# Tuning a nanobody against a Leptospira LytTR domain

The target is an HTH LytTR-type domain-containing protein from Leptospira perolatii, and the sequence used here may be a single domain of it. The binding site spans a short helix and neighboring strands and loops.

Target sequence: MPPIVADGVFLKTVTGPIFIRNDFILFISAEGKHCQVHTKDERIEVIGTLKEVIERTNPVLFKRVHRQYILNLTHLCYIKYSTTSRRHTAVLDDDDKTEVPVSEIYL

Starting nanobody: EVQLVESGGGLVQAGGSLRLSCAASGSIFNINLMGWYRQAPGKQRVVVASIRPSGSTYYSNSVKGRFTISRDNAKNTVYLQMNSLKPEDTAVYYCWLIINLIYEYWGQGTQVTVSS

Predicted complex (target, then binder):
């Protein structure tokens, strides 16, 4: 039998470790001392900083895009740019078309 | 420098089809997305479709099921097959790509006119 290739991320929660499939994750946000993993269905609180969390992710799929955000690039639809604010915003492929800010400093 | 060269626009009857092409050349490293926007007279430029390097696609609701985006990675070319065209699709269509999430490049635009 060929080995099963992992298609997700293993993260720590206050109630123990959890495995979350990559395709379920839209983005990850900083929330106080912890992070929130935003999925299509729910938000999951995970222990650690964005720096610590991104080290557990596949770097081809996930990119730190902002002080507060890690983006799953496989859900990216397009980028909005505001000439007034000079800010970029990623638009995701979920039903709500979630928007995640992108900061040049973190790229 | 990045250059985008568009082709394939024109005048077509409602219900007809057109195929747009856009070839990218120059310093095209780390492309996150390629795609098409359109701007109808008096309206803002809006996204039509995009395609990731993996081949996965996004379509706006107004074109889903009628338009197909595809790419030829060897030629760094993106295509938009537009079927079942409606007068509402009349616009200038812009090829677009983004590198490192924030470096946007735009074509000069190609006019698509759909007559009733």
């Amino acid at each position: 039998m060929p080995p099963i290739v992992a298609d997700g991320v293993f993260l720590k929660t206050v109630t123990g470790p959890i495995f979350i499939r990559n395709d379920f994750i839209l983005f990850i946000s900083a929330e106080g001392k912890h992070c929130q993993v935003h999925t299509k269905d729910e938000r999951i609180e995970v222990i650690g900083t964005l720096k610590e969390v991104i080290e557990r992710t596949n770097p081809v799929l996930f990119k730190r895009v902002h002080r507060q955000y890690i983006l799953n690039l496989t859900h990216l639809c397009y980028i909005k740019y505001s000439t007034t604010s000079r800010r970029h915003t990623a638009v995701l492929d979920d039903d709500d078309k979630t928007e995640v800010p992108v900061s040049e400093i973190y790229l | 420098e990045v250059q985008l060269v568009e082709s394939g626009g024109g005048l077509v009857q409602a219900g007809g089809s057109l195929r747009l092409s856009c070839a990218a050349s120059g310093s095209i490293f780390n492309i996150n997305l390629m795609g098409w926007y359109r701007q109808a007279p008096g309206k803002q430029r809006v996204v039509v479709a995009s395609i990731r390097p993996s081949g996965s696609t996004y379509y706006s609701n107004s074109v889903k099921g009628r338009f197909t985006i595809s790419r030829d990675n060897a030629k760094n070319t993106v295509y938009l097959q537009m079927n079942s065209l409606k007068p509402e699709d009349t616009a200038v269509y812009y090829c677009w790509l983004i590198i490192n999430l924030i470096y946007e490049y735009w074509g000069q635009g190609t006019q698509v006119t759909v007559s009733s």

Every structure and binding effect here comes from computation rather than experiment. Numbering is sequential along each chain, with no antibody scheme applied.

In the starting model, binder Y37, S50 and R52 hydrogen-bond to the target backbone at I79, C77 and L76, respectively. Binder L33, V47, Y58 and W96 gather around target Y78, while binder L101 lies on a mostly hydrophobic patch. Each mutant is made from, and compared with, the best design so far: the incumbent.

## 1. E104D

All told, the E104D mutant is predicted to bind about as well as the incumbent. This CDR3 glutamate only grazes target I79, Y81 and H88, and the shorter aspartate still brushes H88, so there seems little to lose. The change is not kept.

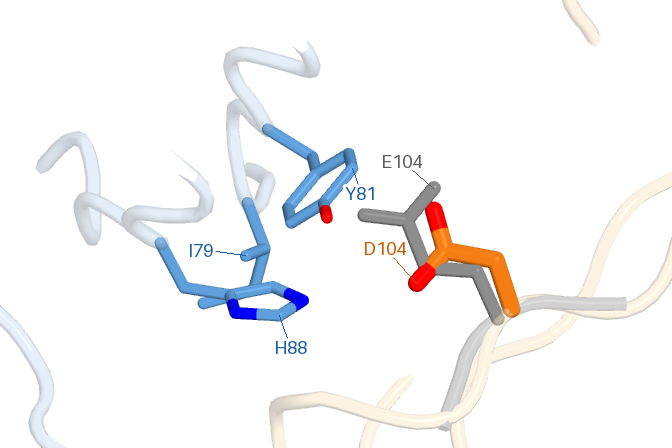
E104D, with the old side chain in gray, the new in orange, and target I79, Y81 and H88 in blue. These views use one predicted model apiece and draw its polar contacts as dashes; the discussion ignores those that don't recur across predictions.

## 2. L33F

Next is L33F, and the predicted call is reduced binding. Leucine in CDR1 rests against target L76 and Y78, whereas the phenylalanine mutant cannot be placed reliably. The ring may be too bulky here, and leucine stays.

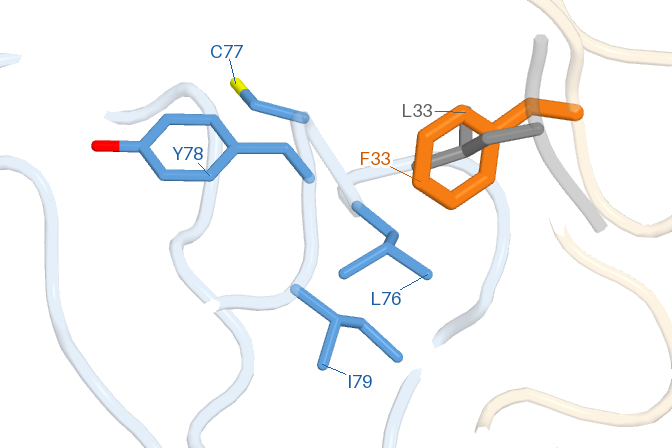
L33F beside target L76, C77, Y78 and I79.

## 3. L33Y

The modelled interface after L33Y is plausibly far less stable. Leucine's fit against target L76 and Y78 again gives way to an uncertain pose, strengthening the suspicion that aromatic rings crowd this spot. The incumbent stands.

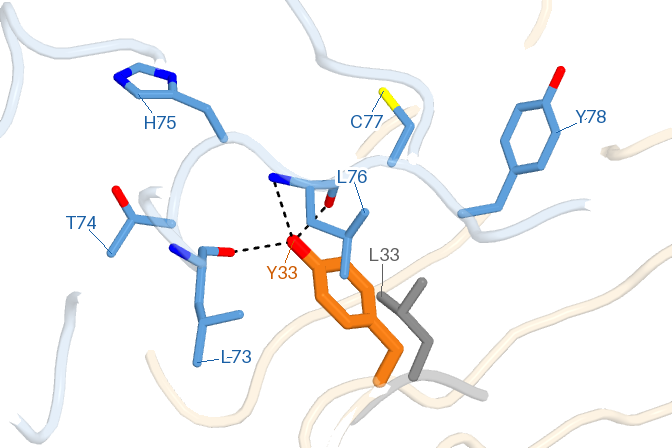
L33Y with the target stretch from L73 to Y78.

## 4. R52T + S54T + Y58F

For R52T + S54T + Y58F, predicted affinity improves, and this CDR2 mutant becomes the incumbent. Removing the arginine sacrifices a salt bridge to target D93 and a hydrogen bond to the L76 backbone. However, binder S56 gains a hydrogen bond to the backbone of target T74, which the new T54 also brushes. Binder F58 keeps tyrosine's packing against target C77, Y78 and K97. The loop may sit more comfortably, but no single change can take the credit.

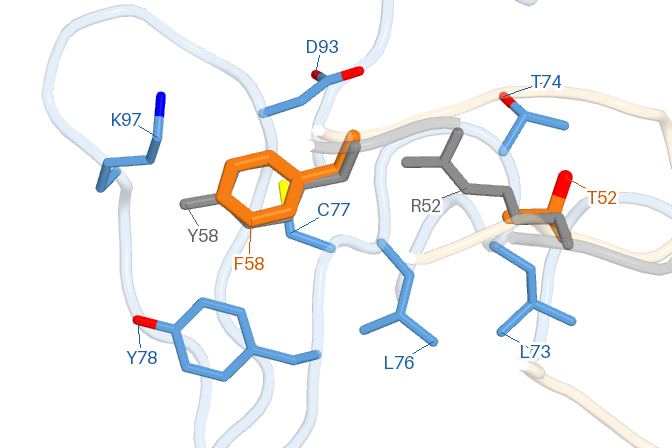
R52T and Y58F with target T74, L76, C77, Y78, D93 and K97.

## 5. E104D

On the new incumbent, E104D has a predicted outcome of essentially unchanged affinity. Glutamate only skims target I79 and Y81, and aspartate makes no lasting contact. The position appears peripheral in this pose, and glutamate stays.

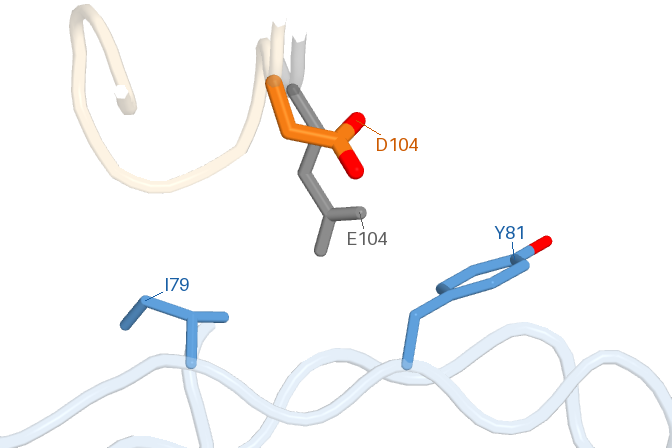
E104D near target I79 and Y81.

## 6. S50Y + T52S + L101P

With S50Y + T52S + L101P, predicted binding suffers badly. In the incumbent, S50 hydrogen-bonds to the target C77 backbone, T52 makes only light contact, and L101 leans on target K63, L73 and L107. The mutant finds no convincing pose and is dropped. Tyrosine could crowd the backbone contact, or proline could distort CDR3.

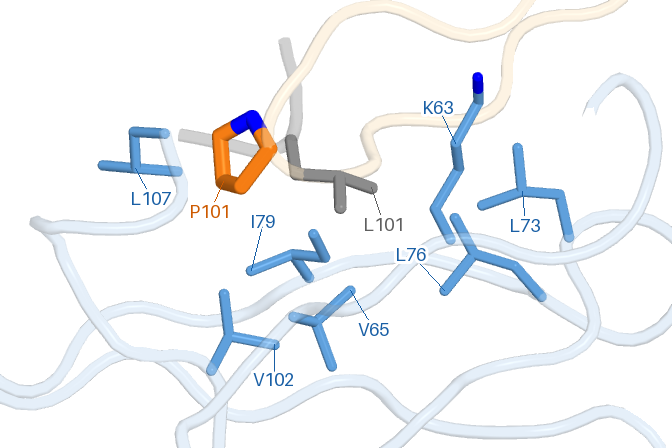
L101P among target K63, V65, L73 and L107.

## 7. T54S + F58Y + I102V

Overall, T54S + F58Y + I102V is expected to bind more weakly and is set aside. The two CDR2 reversions keep the same neighbors. In CDR3, valine preserves isoleucine's contacts with target H88, E104 and L107, and its backbone adds a hydrogen bond to H88. These contacts do not explain the decline.

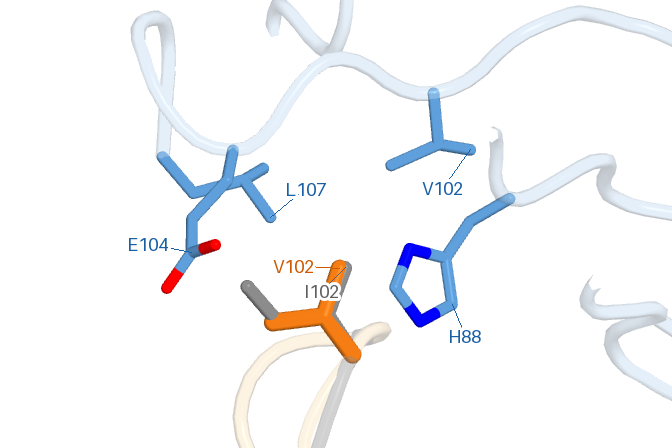
Binder I102V against target H88, V102, E104 and L107.

## 8. N32D + L33M + S56E

The prediction for N32D + L33M + S56E is sharply reduced binding. Beforehand, binder N32 grazes target L73 and L76, L33 sits against target L76 through Y78, and S56 bonds to the target T74 backbone. The mutant has no dependable pose and is discarded. New negative charges may be costly beside hydrophobic side chains and backbone carbonyls, though methionine could also contribute.

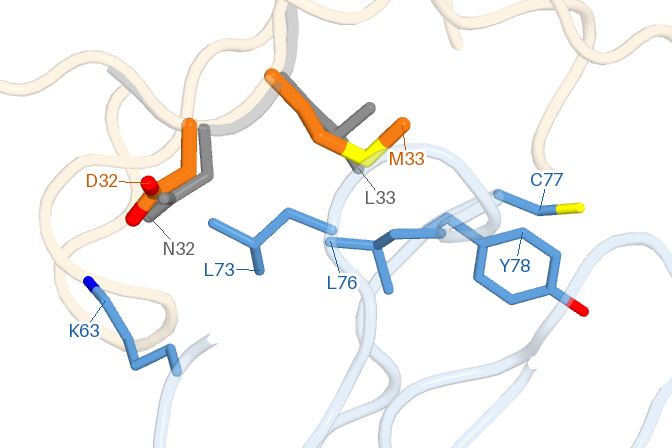
N32D and L33M with target K63, L73, L76, C77 and Y78.

## 9. I98T + L101I + I102V

After I98T + L101I + I102V, the computed interface is plausibly more stable, and all three CDR3 changes carry forward. Position 98 loses its packing on target I79, while I101 keeps leucine's partners. Binder V102 now touches target V102 in place of target E104, which binder Y103 picks up. Three branched side chains are exchanged together, so a better loop fit is a reasonable guess, with no way to divide the credit.

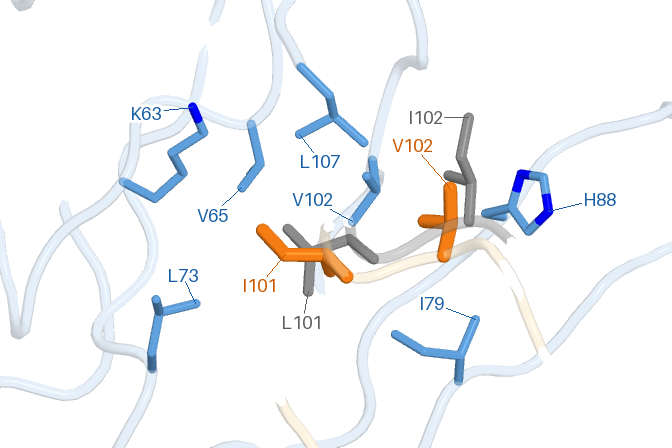
Binder L101I and I102V with target K63, L73, H88, V102 and L107.

## 10. L33Q + N100D + V102P

For L33Q + N100D + V102P, computed affinity declines steeply. The incumbent's L33 contacts target L76 and Y78, its N100 skims target L107, and its V102 meets target H88, V102 and L107. No trustworthy pose remains, perhaps because glutamine puts a polar group into hydrophobic packing, or because charge and proline disturb CDR3. None of the changes is kept.

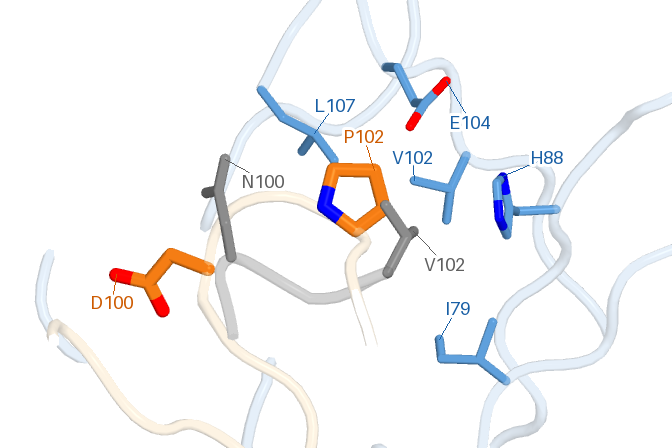
Binder N100D and V102P laid onto the earlier design's pose, near target I79, H88, V102, E104 and L107.

## 11. N30G

N30G brings a large predicted gain of affinity and becomes the incumbent. Neither asparagine nor glycine at this CDR1 position holds a steady contact with the target, but the pose shifts. Binder I31 now packs against target L73 and T74, and framework Y37 hydrogen-bonds to the target I79 backbone. In exchange, binder L33 and W96 leave target Y78, and binder S56 loses its hydrogen bond.

Glycine allows backbone angles that other residues disfavor, so it may let CDR1 settle differently. A residue can matter without touching the target.

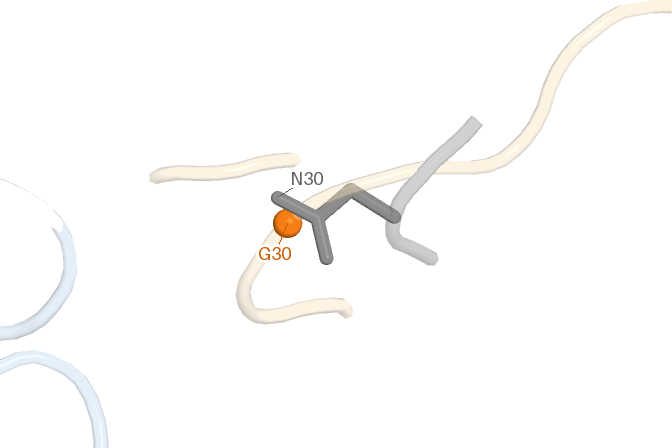
N30G with the old binder laid onto the new pose and no target residue close enough to draw.

## 12. F58L + I101L + V102I

As for F58L + I101L + V102I, modelled binding suffers greatly. In the shifted pose, binder F58 still covers target C77, Y78 and K97, I101 nestles among target V65, L73, L76 and I79, and binder V102 meets target K63. The mutant cannot be positioned with confidence, so the incumbent remains. All three changes preserve hydrophobicity, which suggests that shape matters too.

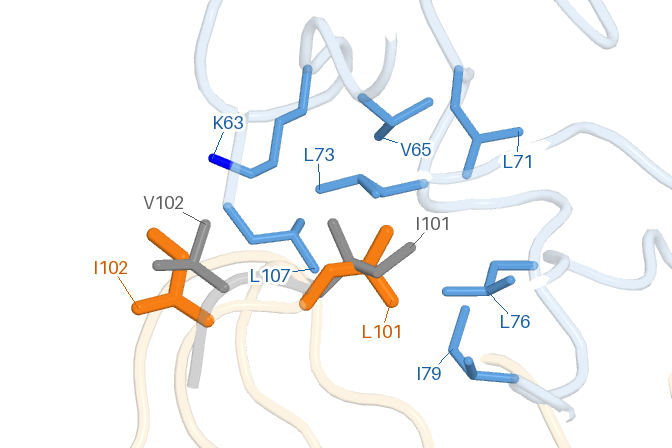
Binder I101L and V102I among target K63, V65, L73, L76 and I79.

## 13. T52K

All told, the T52K mutant is predicted to bind more strongly, and it takes over as incumbent. Threonine has no persistent target contact in this pose. Lysine reaches out from CDR2 to form a salt bridge with target D93 and a hydrogen bond to the T74 backbone, while binder W96 regains target Y78. Length and positive charge seem useful here, although the earlier gain upon replacing arginine, alongside other changes, suggests that context matters.

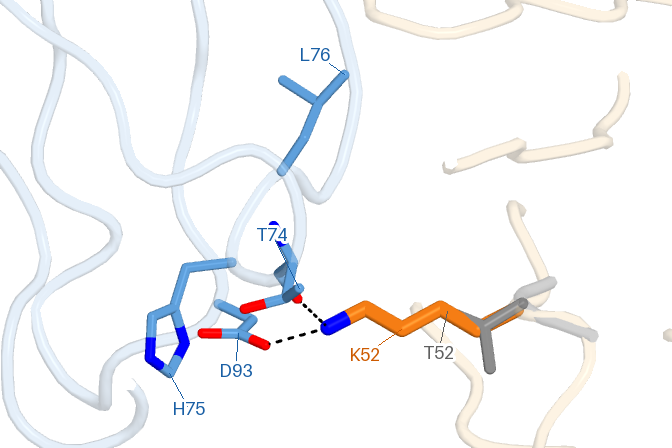
T52K with target T74, H75, L76 and D93.

## 14. E104Q

Next is E104Q, and the predicted call is greatly reduced binding. The binder's glutamate now packs against target Y81 and hydrogen-bonds to it, whereas glutamine leaves the pose unresolved and is rejected. A carboxylate may be the better partner for the tyrosine hydroxyl. The neutral E104D results date from before this bond formed.

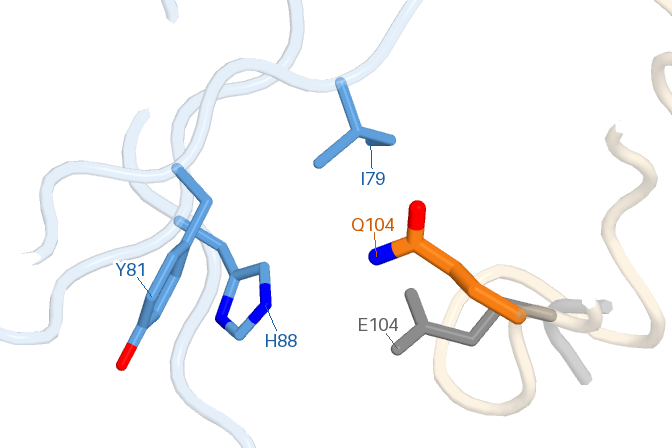
E104Q beside target I79, Y81 and H88.

## 15. I31W + L33F + K52T

The modelled interface after I31W + L33F + K52T is plausibly much less stable. Large rings replace the side chains lying against target L73, T74, L76 and C77, and threonine cannot supply lysine's salt bridge to target D93. No reliable pose emerges, and the incumbent stays. Both F33 and T52 have already lost single-change comparisons, so tryptophan's role is unclear.

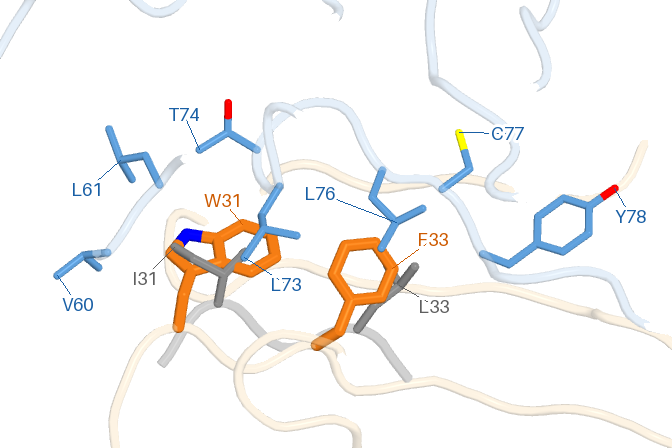
I31W and L33F with target V60, L61, L73, T74, L76 and C77.

## 16. F58L

For F58L alone, expected affinity declines sharply. Phenylalanine spans target C77, Y78 and K97, but with leucine the binder's placement becomes uncertain. With the rest of this design unchanged, a branched side chain seems a poor substitute for the flat ring. F58 stays.

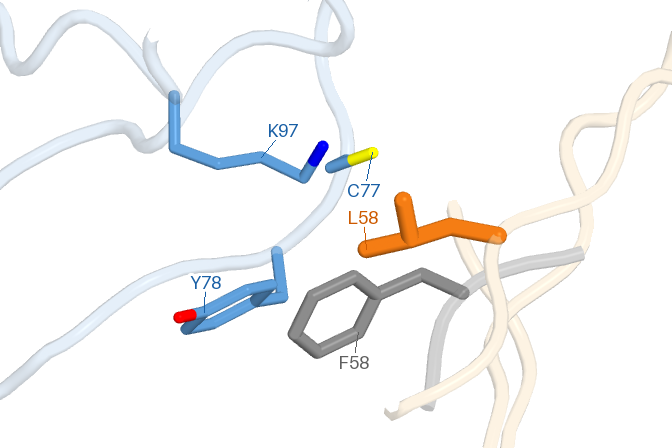
F58L against target C77, Y78 and K97.

## 17. I101F

I101F brings a large predicted loss of affinity and is not kept. Isoleucine contacts target V65, L73, L76, I79 and V102. Phenylalanine retains these and adds target K63, L71, A90 and L107, so the contacts alone do not explain the loss. The ring may reach its extra neighbors at the price of strain.

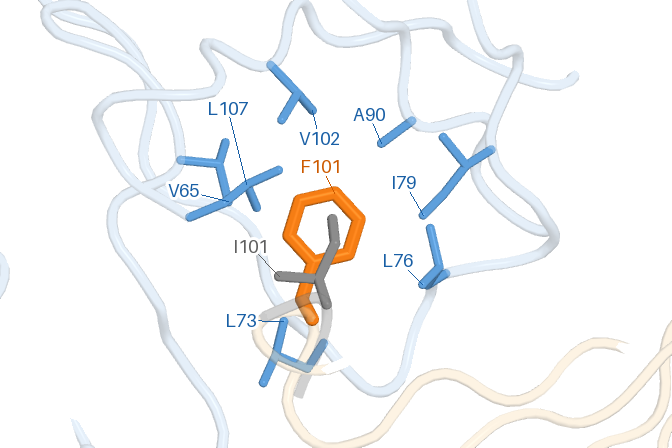
I101F among target V65, L73, L76, I79, A90, V102 and L107.

## 18. I31F + L33V + F58G

With I31F + L33V + F58G, predicted binding is about the same, and the incumbent holds. Binder F31 keeps target L73 and T74 and extends to V60 and L61, while binder K52 gains a hydrogen bond to the target L76 backbone. Meanwhile, V33 retains only target L76, G58 merely brushes target C77, and binder E104 loses its bond to target Y81. Gains may offset losses, so the ring at 58 appears dispensable in at least this combination.

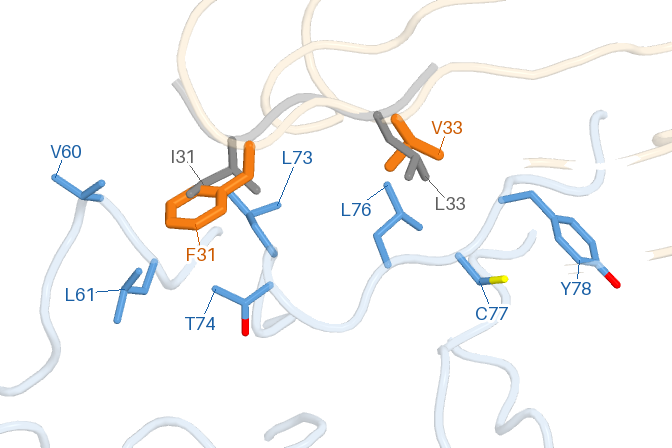
I31F and L33V with target V60, L61, L73, T74, L76 and C77.

## What this target wants

The best design is mutant 13, predicted to bind far better than the start and modelled with a confident interface. It carries N30G + R52K + S54T + Y58F + I98T + L101I + I102V.

Final sequence: EVQLVESGGGLVQAGGSLRLSCAASGSIFGINLMGWYRQAPGKQRVVVASIKPTGSTFYSNSVKGRFTISRDNAKNTVYLQMNSLKPEDTAVYYCWLTINIVYEYWGQGTQVTVSS

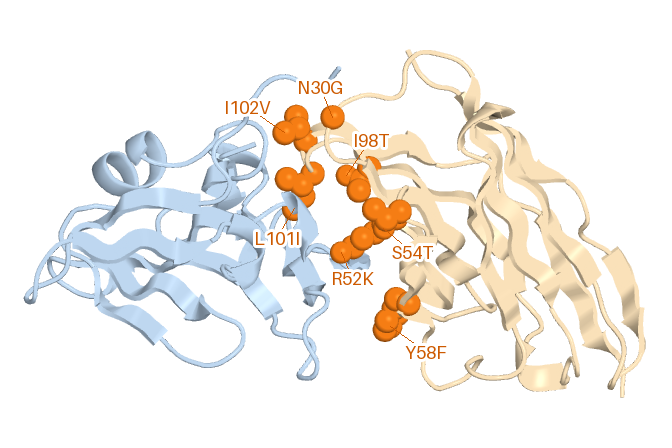
The final complex, with the target in pale blue, the binder in pale orange, and side chains that differ from the start as orange spheres.

The predictions favor medium-sized aliphatic side chains at the heart of the interface: binder I31 on target L73 and T74, L33 on target L76 and C77, and I101 in the patch around target V65 and I79. Binder V47, F58 and W96 surround target Y78, and binder Y37 and W106 flank target Y81. Glycine at binder position 30 appears to enable this pose.

Around that packing, the models favor specific polar partners. Binder Y37 and S50 hydrogen-bond to the target backbone, a long, positive K52 pairs with target D93, and an acidic E104 bonds to target Y81.

They disfavor aromatic rings at binder position 33, phenylalanine at 101, leucine at 58 and glutamine at 104. Prolines in CDR3 and extra acidic residues in the loops also fare poorly, though they appear only alongside other changes. Throughout, the predictions seem to reward a good fit more than added bulk.